Variants of a minibinder against a putative pre-16S rRNA nuclease

The target is a putative pre-16S rRNA nuclease from Actinomycetaceae.

Target sequence: MRSGVRIAVDVGGVRVGVAKTDSAGILATPVGTFQRGRNDLDAVVELVKNNDVLEVYVGLPKNMDGTEGKTARDARKWARWISRRIAPVEVRLIDERLTTVSAHRQLHEAGRRENSHRTVVDQVSAVIILENAMDFERNTGRTPGIALNGECND

Starting binder sequence: NNPFEGLTGEERRKEAMKQALKVEVEKTTYAYMRARRDGSPDSVFDAHFMRIIDLVMQVNELSQ

The two are predicted to dock like this:
Amino acid sequence: MRSGVRIAVDVGGVRVGVAKTDSAGILATPVGTFQRGRNDLDAVVELVKNNDVLEVYVGLPKNMDGTEGKTARDARKWARWISRRIAPVEVRLIDERLTTVSAHRQLHEAGRRENSHRTVVDQVSAVIILENAMDFERNTGRTPGIALNGECND
Amino acid sequence: NNPFEGLTGEERRKEAMKQALKVEVEKTTYAYMRARRDGSPDSVFDAHFMRIIDLVMQVNELSQ
Repeated sequence: MRSGVRIAVDVGGVRVGVAKTDSAGILATPVGTFQRGRNDLDAVVELVKNNDVLEVYVGLPKNMDGTEGKTARDARKWARWISRRIAPVEVRLIDERLTTVSAHRQLHEAGRRENSHRTVVDQVSAVIILENAMDFERNTGRTPGIALNGECND
Repeated sequence: NNPFEGLTGEERRKEAMKQALKVEVEKTTYAYMRARRDGSPDSVFDAHFMRIIDLVMQVNELSQ
């Protein structure tokens, strides 16, 4: 495993969930939930300033058929904005179909108190994205996700 | 990196509980991912996902 903190971000329309690892990249834990268009970008910038960050992973919520709709395009846009703020720290995209997080979010929101659970679900989503990336690197020895400048279907 | 540095008394106990909960978050997240890899039923996914939510809620409570 490469050394350095990894950050994962679950980009929603209203909120952004954030998780990070320790400096050895072993333990993935929640950081918080931030308001889209308010403190979301600044929160990640602050983490990069205060930690030795290796990479940032942004979830890419593709449709199940592999196409990208409005939500995926919005996540790519957010990823480009954060990438400009934190250069030269690399931003990579993680295909969220591999985590099934979106389906589980809908299921759990139906049965729970909405506001307090929503911010926690955002953080859990980011933790799962991050663990998926770390598991990939542990099993393959390769950098997780796809490069931000990779294939663009737009 | 010593999360207990500079902490005494109740602060230290609170940090110890928070660190233990963070380890449980990782363990449960691994169990969730492994269940998906093994093709487990949706009920197994739900159980792990619900536990991760509960653990993260506890971490957040201790971070206030």

Every structure and every change in binding described here is a computed prediction, unconfirmed by measurement.

1. Does R36→A/F49→I make this a better binder? Result: No, it is predicted to be a far worse one. In the starting design, R36 on the binder's first helix hydrogen-bonds to the backbone of target L98 and lies against L98, T99 and T100. F49, on the second helix, nestles among target H104, H108, V124 and I128. Both replacements are smaller and probably give up packing, but the mutant cannot be placed reliably, and this pair alone does not tell us which loss matters more.

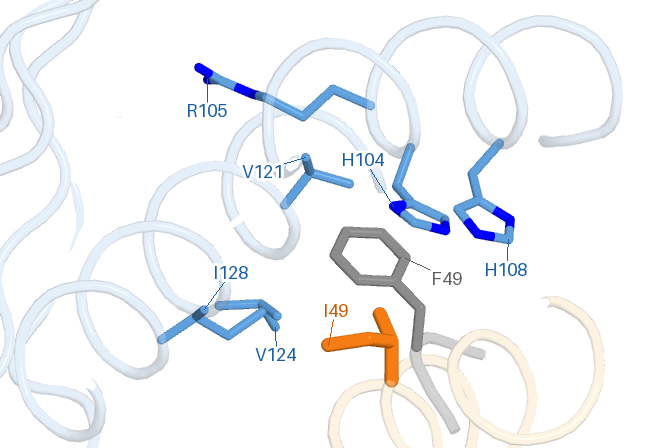
F49→I overlaid on the earlier pose near target H104, H108, V124 and I128, with the old side chain gray, the new one orange and target residues blue. Dashes in these pictures mark polar contacts in a single prediction; some don't hold up in repeat predictions, and the text doesn't count them.

2. Suppose D46→L/M57→Y is introduced: is binding predicted to drop? Result: Yes, it is. Both positions are on the second helix, where D46 grazes target H104 and H108 and M57 rests on target V120. The mutant trades a charge for a hydrocarbon and a flexible chain for a ring. Without a dependable model of the complex, either could be responsible.

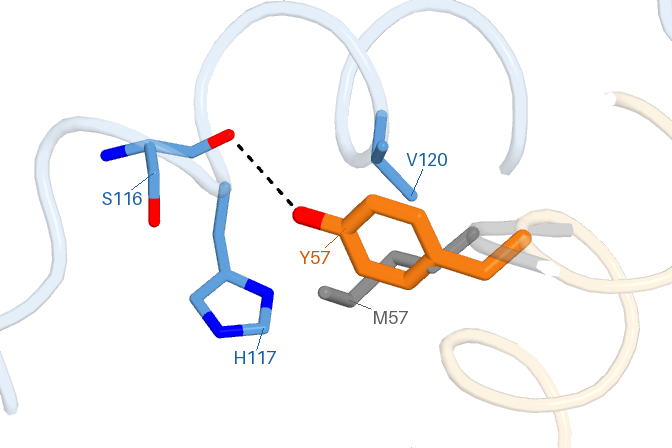
M57→Y beside target S116, H117 and V120.

3. Does Y32→L improve binding, or is it a liability? Result: Neither; it is predicted to be about neutral. Y32, on the first helix, hydrogen-bonds to target T100, H104 and the T99 backbone, and leans on H104 and I128. Leucine keeps only a glancing contact with I128. Perhaps those hydrogen bonds earn little more than the bonds to water they replace. The starting design remains the running best.

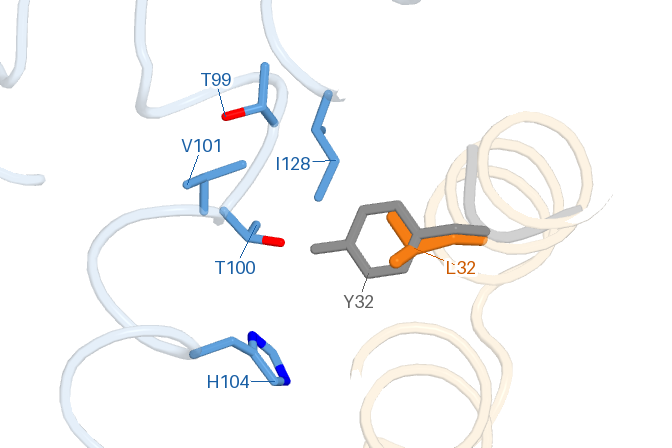
Y32→L among target T99, T100, H104 and I128.

4. Does binding rise after D46→E? Result: No, predicted binding stays roughly flat. The longer side chain turns a faint contact with target H104 and H108 into hydrogen bonds to both. The cost of ordering and dehydrating a flexible carboxylate may cancel that gain, and the mutation is not kept.

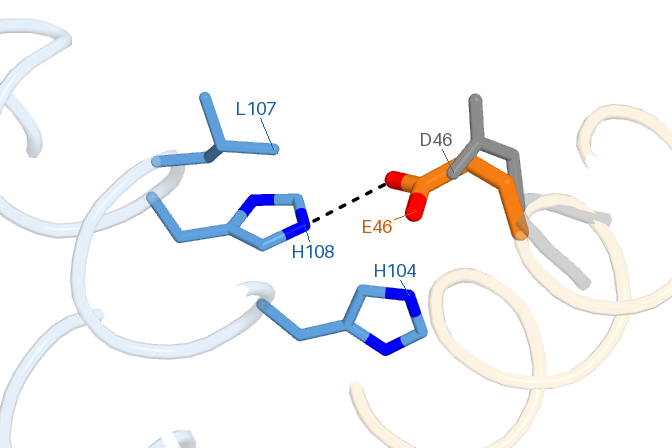
D46→E with target H104, L107 and H108.

5. Does R36→F/N60→T hurt or help binding? Result: It is predicted to hurt badly. Phenylalanine's side chain cannot supply the hydrogen bond that R36 gives the backbone of target L98. N60, near the end of the second helix, only brushes target V120 and Q123. Position 36 is thus the likelier culprit, although the mutations are not separated and no trustworthy bound structure emerges.

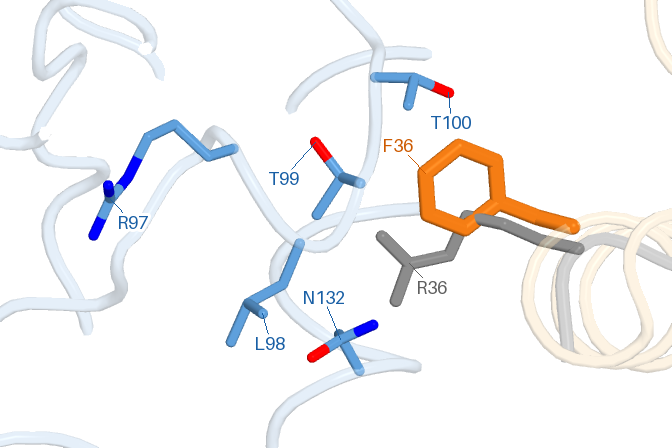
R36→F overlaid on the earlier pose near target L98, T99 and T100.

6. Does F49→D make this a better binder? Result: No, a far worse one in the prediction. Aspartate puts a short, charged group where the ring covers target V124 and I128 and meets H104 and H108. How the mutant would sit is uncertain, but burying a carboxylate against hydrocarbon is generally costly, and the lost packing probably adds to the penalty.

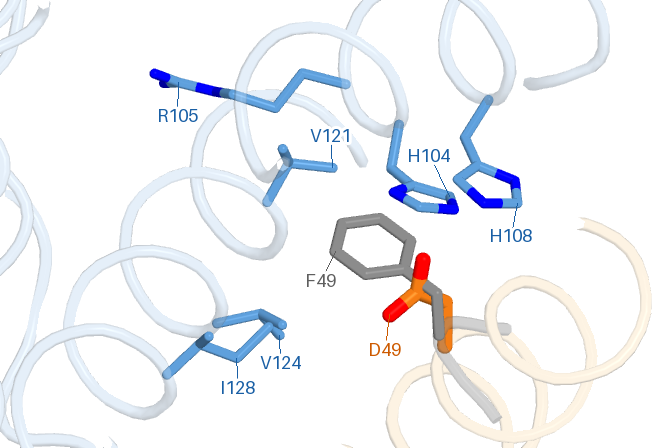
F49→D overlaid on the earlier pose near target H104, H108, V124 and I128.

7. Assume F49→I is introduced alone: is binding predicted to drop? Result: Yes, it is predicted to drop. Isoleucine is hydrophobic too, so the site among target H104, H108, V124 and I128 seems to need the reach and flat face of the ring, though there is no reliable complex to confirm this. The loss is milder than in mutant 1, suggesting that R36→A does harm of its own there.

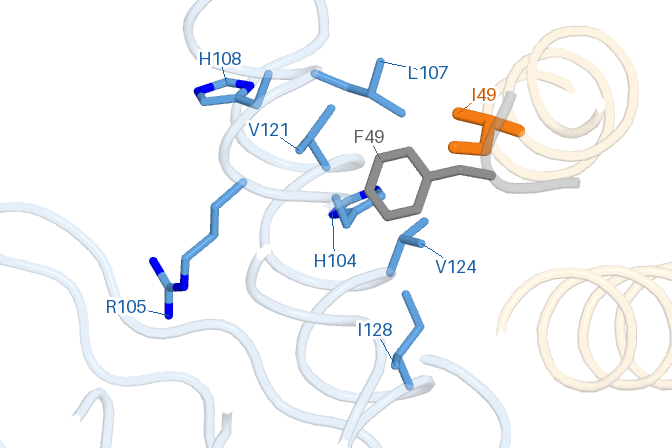
F49→I among target H104, H108, V124 and I128.

8. Does D42→K/F45→S improve binding, or is it a liability? Result: It improves predicted binding, and this mutant becomes the running best. Both positions lie early in the second helix. D42 has no lasting contact with the target, whereas K42 just reaches target L107; F45 rests against target H104, which S45 hardly meets. Elsewhere, binder I53 gains packing with target V124, while binder F49 loses it with target H108. These contacts do not readily explain the gain, and neither mutation can be credited alone.

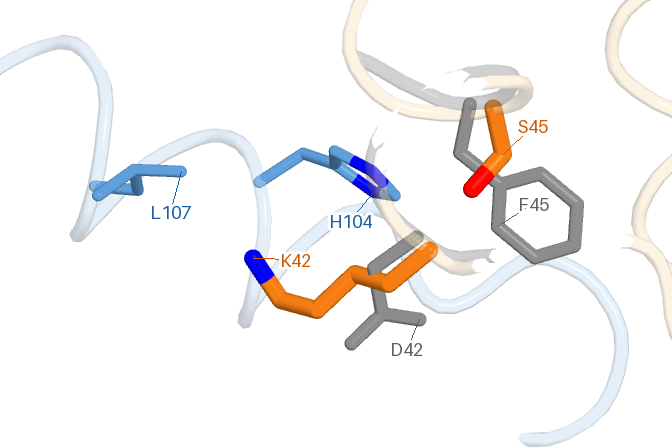
D42→K/F45→S with target H104 and L107.

9. Does binding rise after Y30→R? Result: Yes, it is predicted to rise, and R30 is carried forward. On the first helix, Y30 only skims target E131 and D135, while arginine settles against E131. A positive side chain plausibly suits this acidic patch. The gain comes even though target R138 puts a like charge nearby and binder Y32 loses its hydrogen bond to the target's T99 backbone.

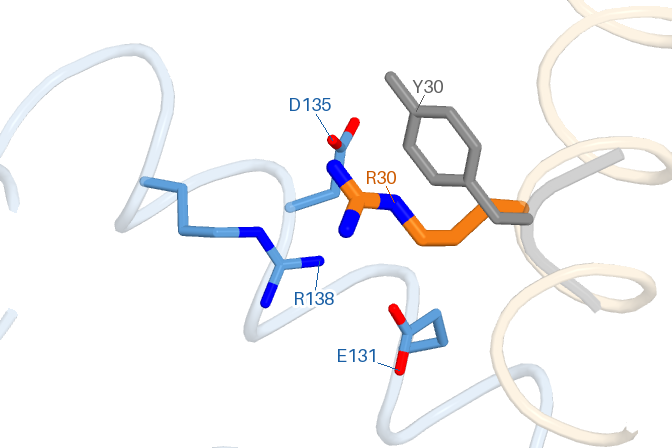
Y30→R beside target E131, D135 and R138.

10. Does M33→R/F49→I hurt or help? Result: It greatly hurts predicted binding. M33, on the first helix, lies against target E131 and N132. Arginine instead forms a salt bridge with E131 and a hydrogen bond to the target's I26 backbone, while approaching the positive R138. I49 retains target H104 and I128 but lets go of V101 and V124. The whole binder shifts: its R36 gains bonds to target N132 and D135, but its K22 leaves target T29, and its own T29 leaves target I128. The new polar bonds apparently cannot repay the lost packing.

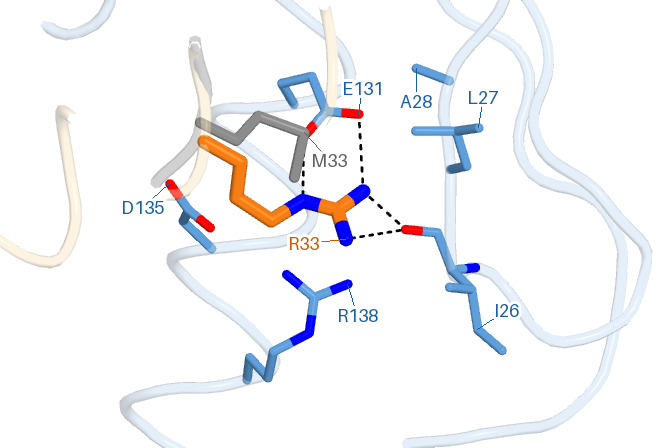
M33→R near target I26, E131 and R138, with the old binder overlaid on the new pose.

11. Does Y32→W/M57→Y make this a better binder? Result: No, it is predicted to be a worse one. Tryptophan keeps contact with target I128 but loses H104, while Y57 sits on target V120 as methionine does. Binder F49 picks up target L107, and binder T29 loses target I128. The added bulk may disturb the fit. M57→Y also appears in mutant 2, which makes it a suspect, but it is never tested alone.

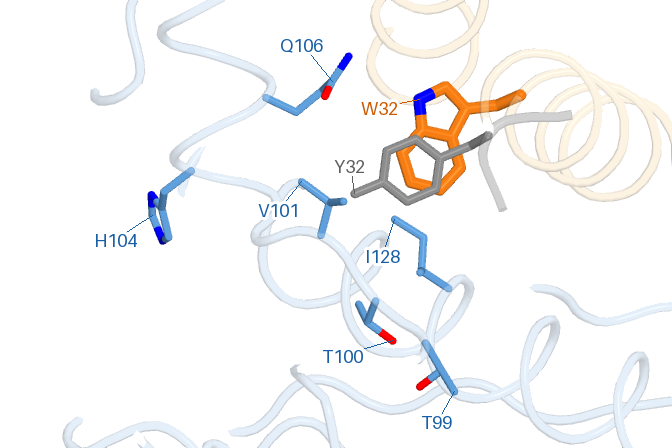
Y32→W among target T99, T100, H104 and I128.

12. If Y32→F is introduced, is binding predicted to drop? Result: No, it is predicted to stay about level. Phenylalanine lies against target H104 and I128 just as tyrosine does. Together with the leucine mutant, this suggests that the hydroxyl contributes little. The running best keeps Y32.

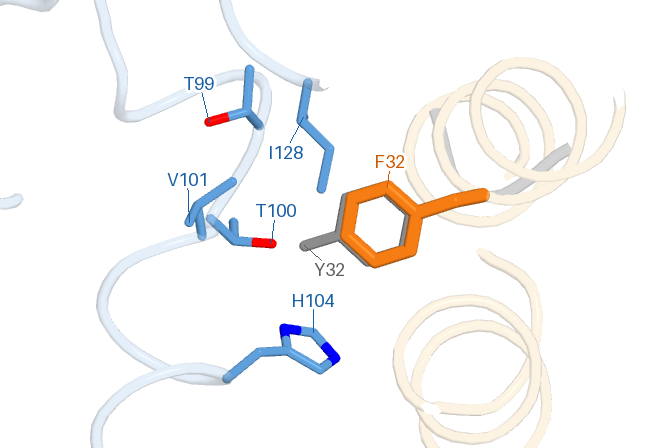
Y32→F among target T99, T100, H104 and I128.

13. Is R30→V/Y32→H an improvement or a liability? Result: It is a severe liability for predicted binding. Valine removes the long, positive side chain beside target E131, and histidine brings a more polar ring to the site by target H104 and I128. Losing the arginine probably matters, given mutant 9, but no convincing complex is found and the two effects cannot be separated.

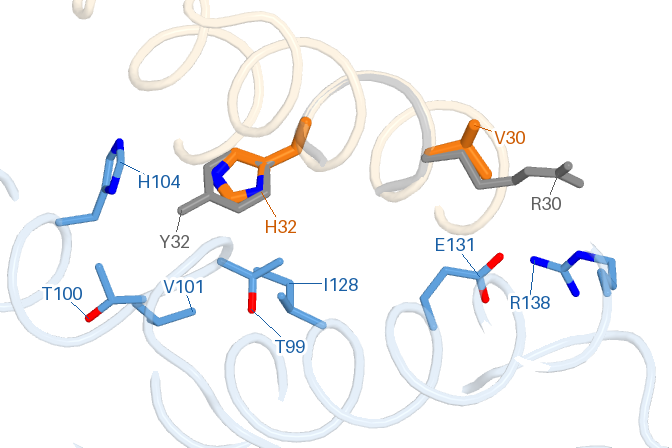
R30→V/Y32→H overlaid on the earlier pose near target H104, I128, E131 and R138.

14. Does binding rise after M33→K? Result: No, it is predicted to fall sharply. Lysine keeps methionine's packing with target E131 and N132, and adds a hydrogen bond to N132 and a salt bridge with D135. Binder R36 gains contact with target T100, while binder N60 loses a hydrogen bond to target Q123. The contacts alone do not account for so large a fall. Position 33 may be too sheltered to accept a charge, which would also fit the arginine in mutant 10.

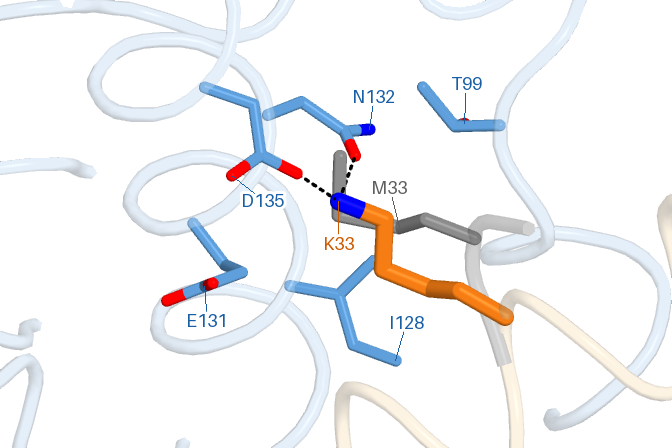
M33→K with target E131, N132 and D135.

15. Does K22→Y hurt or help binding? Result: It is predicted to help, and Y22 joins the running best. On the first helix, lysine meets only target T29, whereas tyrosine spreads across target L27, T29 and P30. The broad ring probably covers this largely nonpolar patch better, outweighing the loss of the hydrogen bond between binder N60 and target Q123.

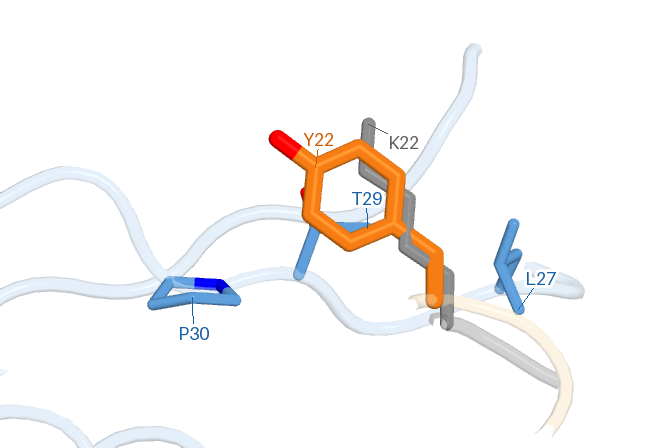
K22→Y beside target L27, T29 and P30.

16. Does E26→K/R36→K make this a better binder? Result: Yes, it is predicted to, and both mutations are kept. E26, on the first helix, touches target L27 but holds a negative charge near target E131. K26 keeps the L27 contact, forms a salt bridge with E131 and hydrogen-bonds to the target's I26 backbone, though it nears the positive R138. K36 exchanges arginine's bond to the target's L98 backbone for a hydrogen bond and packing with T100. Binder R30 also gains a salt bridge with target D135, and binder Y32 and N60 recover their bonds to target T99 and Q123. Turning repulsion into attraction is an appealing explanation, but neither mutation is isolated.

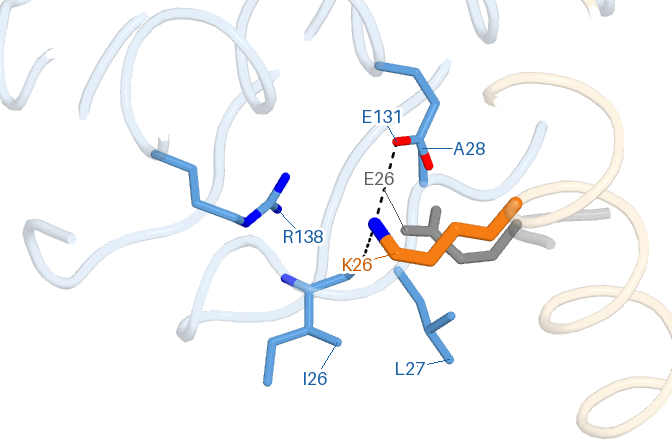
E26→K near target I26, L27, E131 and R138.

The best design overall is mutant 16, which carries K22→Y/E26→K/Y30→R/R36→K/D42→K/F45→S and is predicted to bind far better than the starting design, with a confidently modelled interface.

Final binder sequence: NNPFEGLTGEERRKEAMKQALYVEVKKTTRAYMRAKRDGSPKSVSDAHFMRIIDLVMQVNELSQ

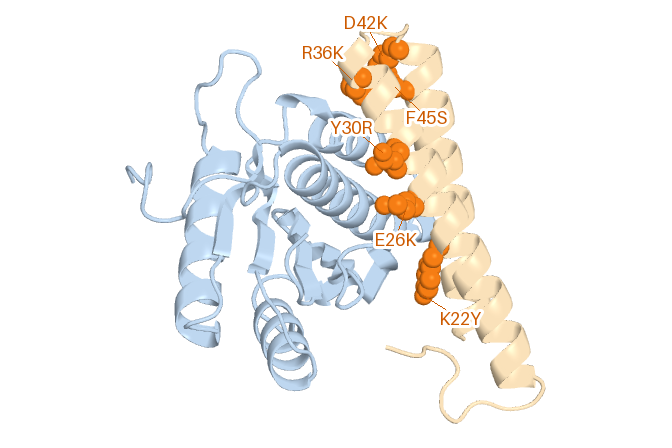
The whole final complex, with the target pale blue, the binder pale orange and the side chains that differ from the start as orange spheres.

What, then, does this target want from a binder? The predictions favor a hydrophobic second helix, with F49 against target H104, V124 and I128, and with I52, I53, V56 and M57 covering the surface around target V120 and V124. On the first helix they favor tyrosine at 22 by target T29, uncharged methionine at 33, and positive side chains at 26 and 30 facing target E131 and D135. Position 36 appears to suit a long hydrogen-bond donor, lysine or arginine. The evidence for positions 26 and 36, like that for K42 and S45, comes only from paired mutations.

Binder position 32 accepts tyrosine, phenylalanine or leucine, and 46 accepts either acidic residue. The predictions argue against shrinking or charging F49, against a positive charge at 33 and, less certainly, against alanine or phenylalanine at 36 and tyrosine at 57. They favor preserving the nonpolar core and matching charges around it, since an extra hydrogen bond or salt bridge does not by itself ensure better predicted binding.